The target is a DUF4304 domain-containing protein from Rhizobium.

Target sequence: MSGSLNRNCRLKLLMCSYSAFSVGAALPIGLKGVEMASRQEINAAIKSNVLSKLRNQGFSGSFPHLRRIGDEVVDLVTFQFDRHGGALTIEIAKCSLSGIDGPLGHTPAKNATAHHRHPIYRKRLGDHSRSSGGSDNWFSYADRGAASVADAILTRLLDDSIWNDVSPDGSETPYRK

Starting minibinder: MTEAQRLLADPDIRKEIEDIFDYMFGAGFSYGEDPDEPDIDAVLRYFGEEALVNLYKYFKAQE

This is the structural model for those sequences.
Amino acid sequence: MSGSLNRNCRLKLLMCSYSAFSVGAALPIGLKGVEMASRQEINAAIKSNVLSKLRNQGFSGSFPHLRRIGDEVVDLVTFQFDRHGGALTIEIAKCSLSGIDGPLGHTPAKNATAHHRHPIYRKRLGDHSRSSGGSDNWFSYADRGAASVADAILTRLLDDSIWNDVSPDGSETPYRK
Amino acid sequence: MTEAQRLLADPDIRKEIEDIFDYMFGAGFSYGEDPDEPDIDAVLRYFGEEALVNLYKYFKAQE
């Protein structure tokens, strides 16, 4: 139902009747704000629906980086948006209570993020319900409502099996100058 | 001028750093609210200049 807006709508939307998808339509002012509001809406939905549930599971920190410090390991979650809009991914990783010695240098566990780990020790999560033709490590929000995307994200994050192949081991050699 | 500024002033090194970001964080990554923020500015804001220099040296040593 909520169809994606296309670039041709921008051209003459409000000068023609509601056939704004015809060639002569100038884009309405609202189209300029739709992707910004959509990005803002997905951020709000993540904050209200996803982060609260993660915090109930013991995660702490500030969006987009959350951590759960356990007895022996730290679980790391980082939300990452596509700069070009319309999608996000989630990277998960683990580290020891000693923190991370990685490409950015040493980071204590209390400040650790999944982005501090070398990429080979991270796992990307995407929307498995929509990855029918291949490996898709993204959640698209350009073609559906923010609540639906947040629900798909939460469903993935609450599936404990996502952590099965994520190890705190395999520390990279500390950076050497 | 800081070491990070010196590295970023060289256009060939700047390009290498951008390629390193694509590998390290994923091509076109963004942390949320400003999709137009350049990748280099985002890294500097979230991790700082020392982290940027460490990252560059780490991957140069791998080659």

All structures and statements about binding come from computed models of the interface, and none has been tested experimentally.

The first trial, p.Ser30Trp/p.Phe47Val, is predicted to bind far more weakly than the parent, meaning the best design so far. Binder loop residue Ser30 originally hydrogen-bonds to target Arg39 and pairs backbones with target Phe81, whereas tryptophan only grazes target Arg83. In helix 3, valine loses the phenylalanine's packing against target Leu104 and His116, and the binder shifts.

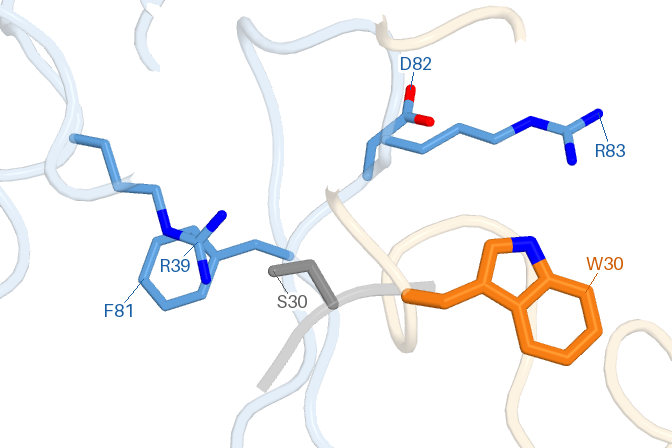
The p.Ser30Trp site with target Arg39, Phe81 and Arg83, showing the old side chain in gray, the new in orange and target residues in blue. Throughout, dashed lines are the polar contacts of just the one model drawn; the discussion ignores those that don't recur across predictions.

With p.Phe25Thr/p.Asn54Val, predicted affinity decreases sharply. In the parent, Phe25 of helix 2 rests against target His115, while Asn54 of helix 4 hydrogen-bonds to the backbone of target Leu104. Either loss could matter, but the variant cannot be placed reliably.

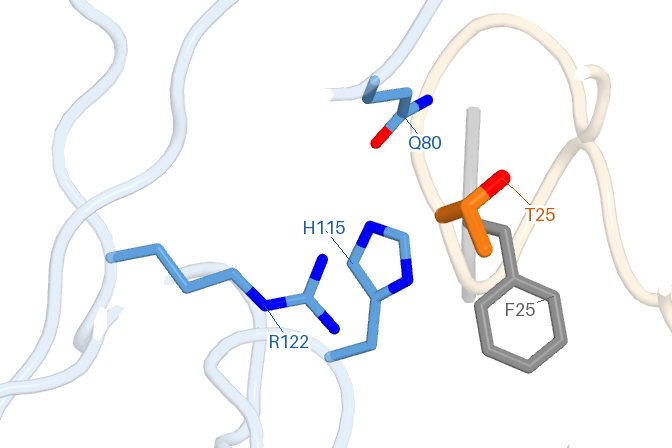
The p.Phe25Thr site with target Gln80, His115 and Arg122.

The calculation strongly disfavors p.Gly26Leu/p.Ser30Trp. No dependable complex emerges once both small loop residues are enlarged. As in the first trial, tryptophan may obstruct backbone pairing with target Phe81, although it is never tested alone.

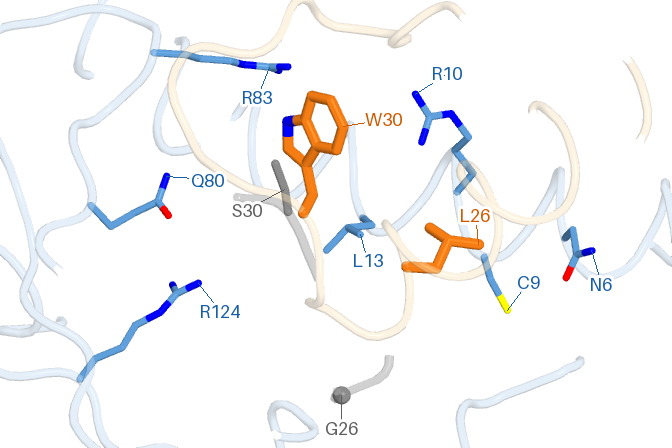
The p.Gly26Leu/p.Ser30Trp sites with target Gln80, Arg83 and Arg124.

For p.Phe25Leu/p.Tyr31Gln, predicted binding is much weaker. Leucine still touches target His115. Binder loop residue Tyr31, however, lies against target Pro64, His65 and His115 and hydrogen-bonds to the last, while glutamine keeps only the Pro64 contact. An aromatic ring probably covers this patch better.

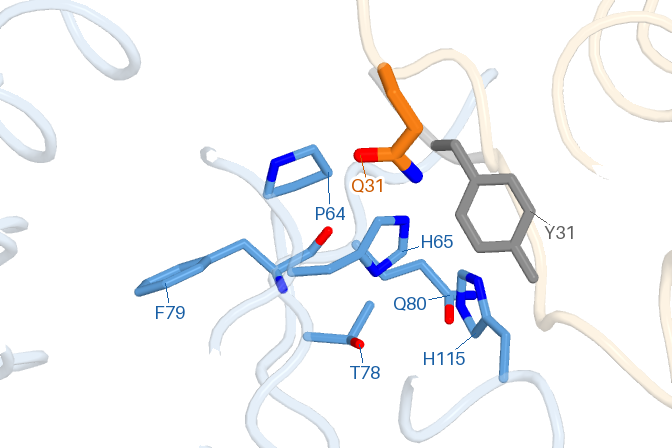
The p.Tyr31Gln site with target Pro64, His65 and His115.

The p.Ala27Pro/p.Phe29Trp variant is predicted to bind more tightly and becomes the parent. Proline reaches target Tyr18, where alanine had no lasting contact. Tryptophan preserves packing against target Gln80 and adds a backbone hydrogen bond to target Arg83. A stiffer loop or a broader ring could help, but their contributions cannot be separated.

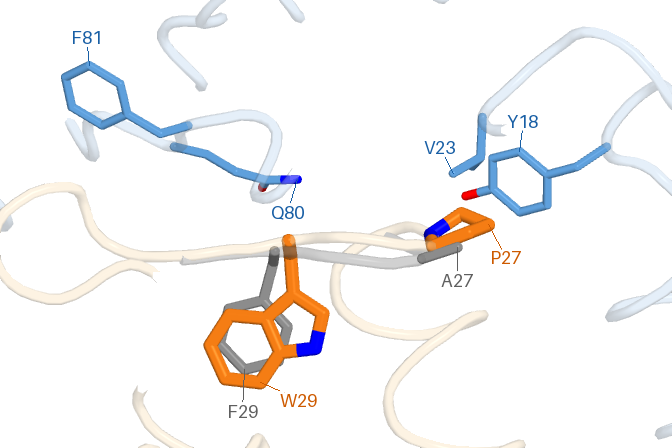
The p.Ala27Pro/p.Phe29Trp sites with target Tyr18 and Gln80.

The pair p.Asp39Arg/p.Ala51Ile is predicted to diminish binding greatly. In the parent, Asp39 of helix 3 forms a salt bridge with target Arg83, and Ala51 of helix 4 sits against target Leu104. Charge repulsion and crowding are plausible causes, though the variant has no reliable structure to confirm either.

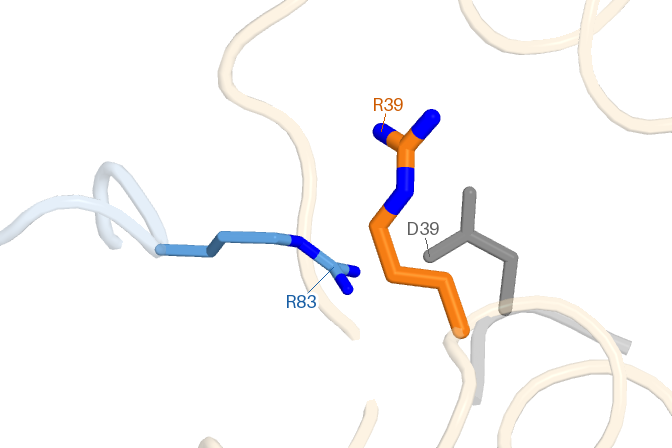
The p.Asp39Arg site with target Arg83.

Predicted affinity decreases with p.Asp22His/p.Glu33Ser. Binder Asp22, in helix 2, only brushes target Met15, but loop residue Glu33 forms a salt bridge with target Lys47. Neither replacement keeps a steady contact, and the lost charge pair seems the likelier cost.

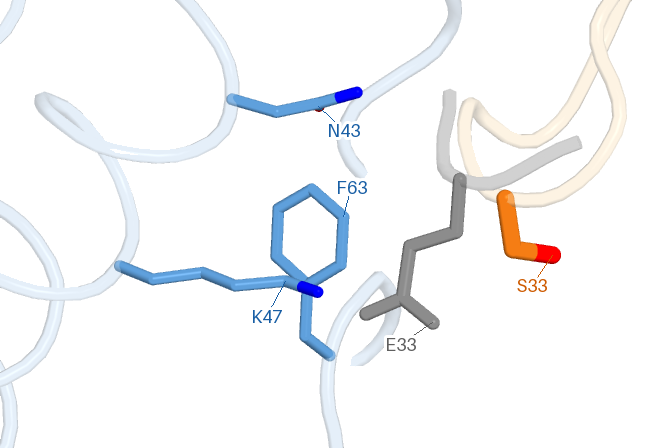
The p.Glu33Ser site with target Asn43, Lys47 and Phe63.

The p.Asp19Gly/p.Leu55Tyr variant is predicted to bind far more weakly. In helix 4 of the parent, Leu55 meets target Pro103 through both backbone and side chain. Tyrosine may be too bulky there, and glycine may destabilize helix 2, but the variant's placement is uncertain.

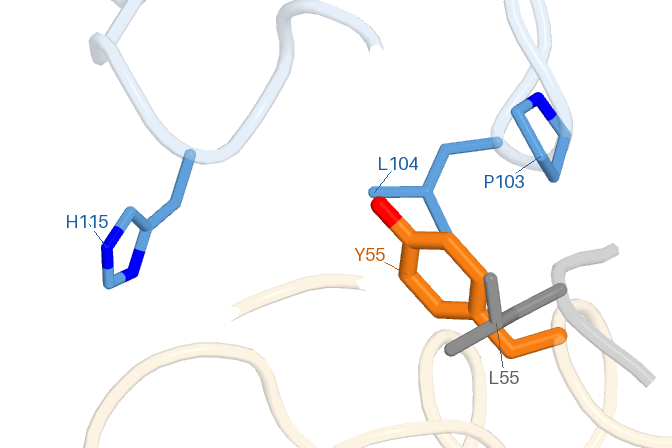
The p.Leu55Tyr site with target Pro103, Leu104 and His115.

The replacements p.Met24Tyr/p.Glu63Gln are predicted to boost binding, and both are carried forward. In helix 2, tyrosine retains methionine's contacts with target Pro103, Pro119 and Arg122. It adds packing against target Leu104 and His115 and hydrogen bonds to the target backbone at His115, His116 and Arg117. These additions may explain the gain, since the terminal glutamine merely loses a contact with target Arg7.

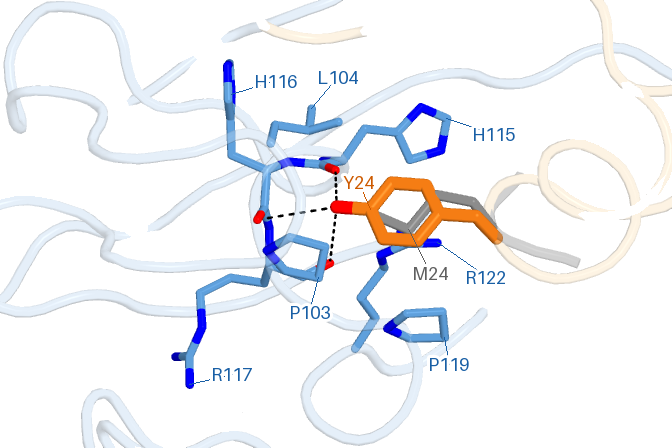
The p.Met24Tyr site with target Pro103, Leu104, His115, His116 and Arg117.

With p.Phe25Val/p.Glu37Arg, predicted binding is much weaker. Valine gives up the ring's packing against target His115, and binder loop position 37 loses its backbone hydrogen bond to target Arg83, perhaps through charge repulsion. The binder shifts and its Ser30 leaves target Phe81. A new salt bridge from binder Asp22 to target Arg83 evidently does not compensate.

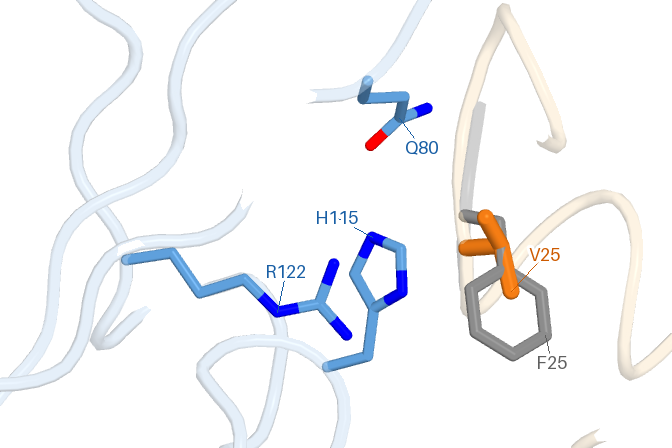
The p.Phe25Val site with target Gln80, His115 and Arg122.

The combination p.Tyr24Asn/p.Leu55Ser is strongly disfavored by the calculation. Both parent residues cover target Pro103 and Leu104, a nonpolar patch that smaller polar side chains probably suit poorly. No trustworthy binding arrangement is found.

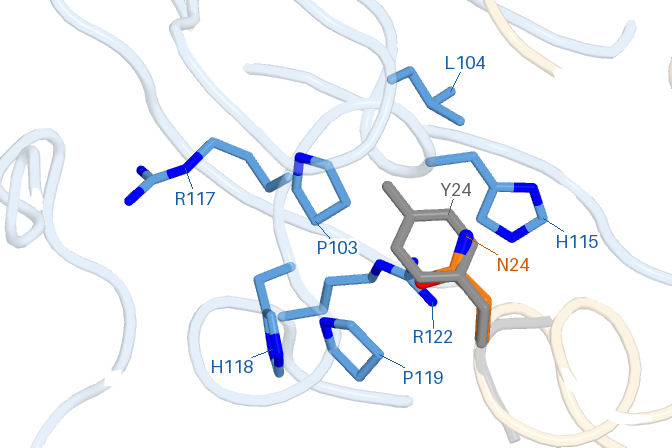
The p.Tyr24Asn site with target Pro103, Leu104, His115 and Pro119.

For p.Gly32Asn/p.Glu37Lys, predicted affinity decreases. These binder loop positions lose their backbone hydrogen bonds to target Arg39 and Arg83, respectively, and the shifted binder no longer pairs with target Phe81. The loop may need glycine's flexibility, or lysine may be repelled by the arginines.

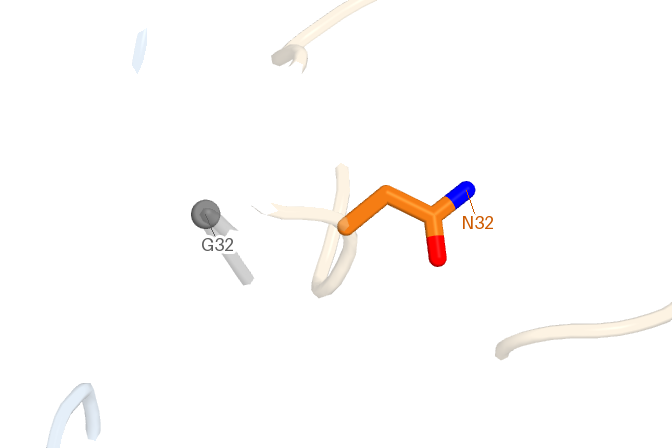
The p.Gly32Asn site, with no target residue near enough to draw.

The p.Ala51Leu/p.Leu55Val variant is predicted to bind much more weakly. Both parent residues face target Leu104 from helix 4, and the variant has no well-defined placement. Because both replacements are nonpolar, shape appears to matter here as well as hydrophobicity.

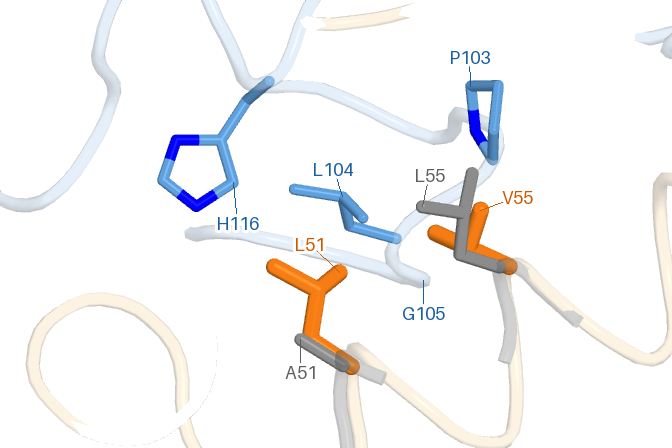
The p.Ala51Leu/p.Leu55Val sites with target Pro103, Leu104 and Gly105.

Predicted binding is essentially unchanged by p.Tyr23Phe/p.Phe59Arg, and the parent is retained. In helix 2, binder position 23 loosens its contact with target His118 and Pro119. In helix 4, arginine loses the phenylalanine's glancing contact with target Pro103 and His118. These contacts seem to contribute little in this parent.

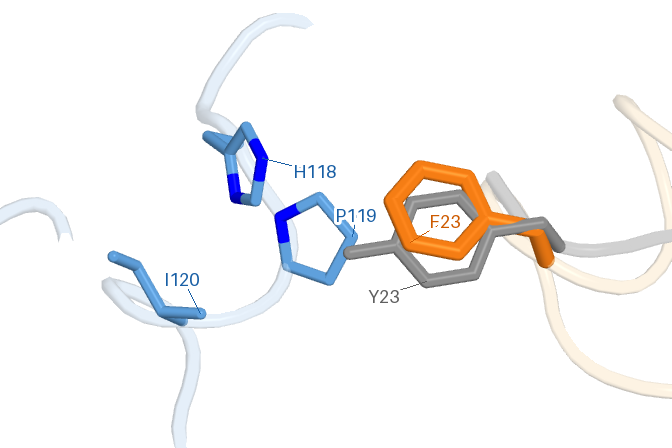
The p.Tyr23Phe site with target His118, Pro119 and Ile120.

The pair p.Glu33Met/p.Phe47Tyr is predicted to diminish binding. Tyrosine stays against target Leu104 and His116 and hydrogen-bonds to target His115, but methionine removes the salt bridge to target Lys47, and the binder moves. As with serine at position 33, the missing charge may be responsible.

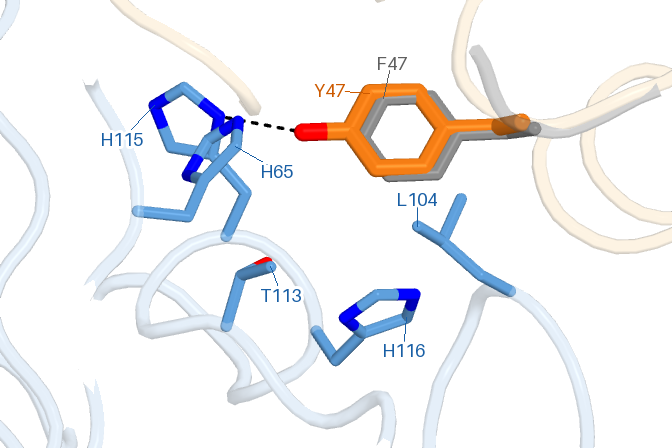
The p.Phe47Tyr site with target Leu104, His115 and His116.

Predicted affinity decreases steeply with p.Phe25Tyr/p.Tyr46Leu. The added hydroxyl may not fit beside target His115, while leucine removes a helix 3 ring that rests on target Pro64. Without a reliable model of the complex, the cause remains open.

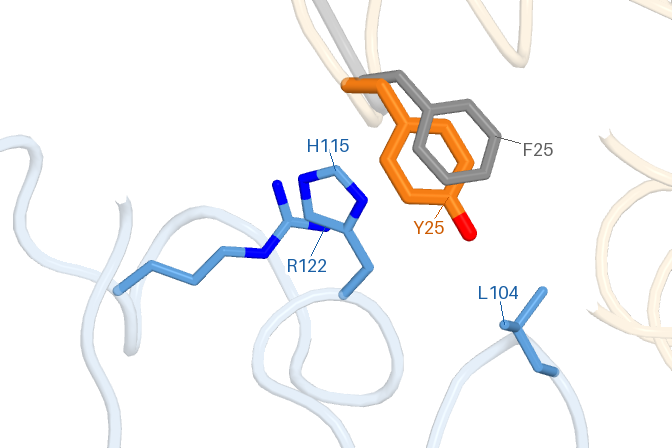
The p.Phe25Tyr site with target Leu104, His115 and Arg122.

The calculation heavily disfavors p.Phe25Ser/p.Glu33Asn. Serine loses the contacts with target Gln80 and His115, and asparagine cannot sustain the salt bridge to target Lys47. The binder shifts and separates from target Phe81, which suggests that these contacts help hold its loop in register.

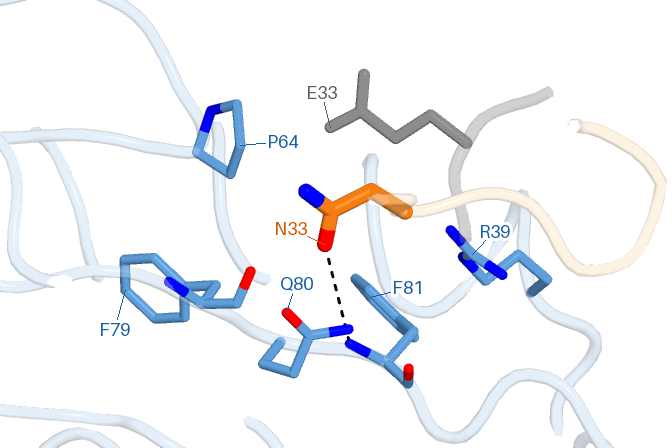
The p.Glu33Asn site with target Arg39, Pro64 and Phe81.

With p.Tyr31Phe/p.Gln62Trp, predicted binding is far weaker. Phenylalanine lacks the hydroxyl for bonding to target His115, and in the shifted complex it has no steady contact at all. Tryptophan, at the end of helix 4, does reach target Pro174. Together with the glutamine variant at binder position 31, this suggests that Tyr31 needs both ring and hydroxyl.

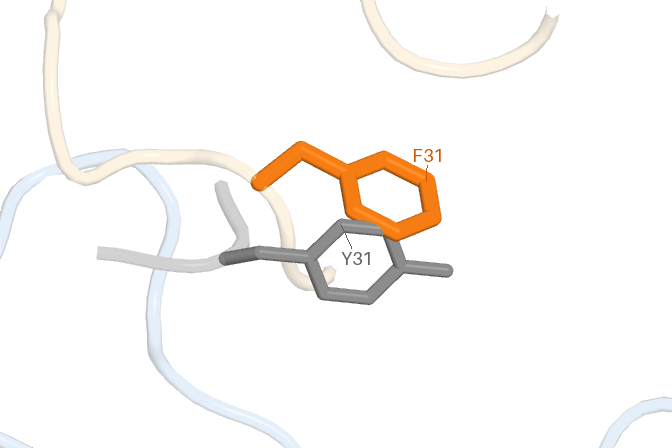
The p.Tyr31Phe site, with no target residue near enough to draw.

The p.Tyr24Met/p.Leu55Ala variant is predicted to bind more tightly and is kept. Methionine gives up tyrosine's side-chain hydrogen bonds but covers target Pro103, Leu104 and Pro119, while alanine keeps only the backbone bond to Pro103. Binder Phe21 now reaches target Leu104, and binder Pro35 meets target Arg39. The smaller alanine may let the helices settle differently, but contacts at the replaced positions do not explain the gain.

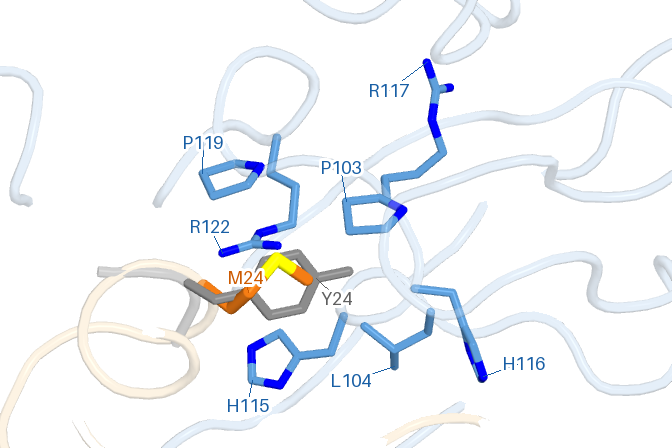
The p.Tyr24Met site with target Pro103, Leu104, Pro119 and Arg122.

This last variant is the best overall. It differs from the start by p.Ala27Pro/p.Phe29Trp/p.Leu55Ala/p.Glu63Gln and is predicted to bind far more tightly.

Final design: MTEAQRLLADPDIRKEIEDIFDYMFGPGWSYGEDPDEPDIDAVLRYFGEEALVNAYKYFKAQQ

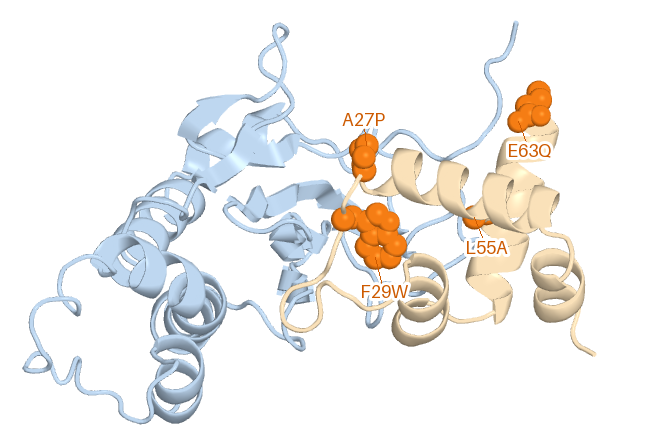
The final complex, with the target pale blue, the binder pale orange and side chains that differ from the start as orange spheres.

Because all replacements come in pairs, preferences at single positions are inferences. The predictions favor a closely fitted nonpolar surface around target Pro103 and Leu104, with methionine or tyrosine at binder position 24, phenylalanine at 47, alanine at 51, and alanine or leucine at 55. Against target His115 they favor binder Phe25 and Tyr31, since every variant altering either is strongly disfavored.

In the binder loop, the predictions favor Pro27 with Trp29, and a small Ser30 whose backbone pairs with target Phe81. They also favor acidic side chains at binder positions 33 and 39, opposite target Lys47 and Arg83. They argue against positive charge near target Arg83, added bulk at binder positions 30 and 51, tyrosine or valine at 55, and small polar residues facing target Pro103 and Leu104.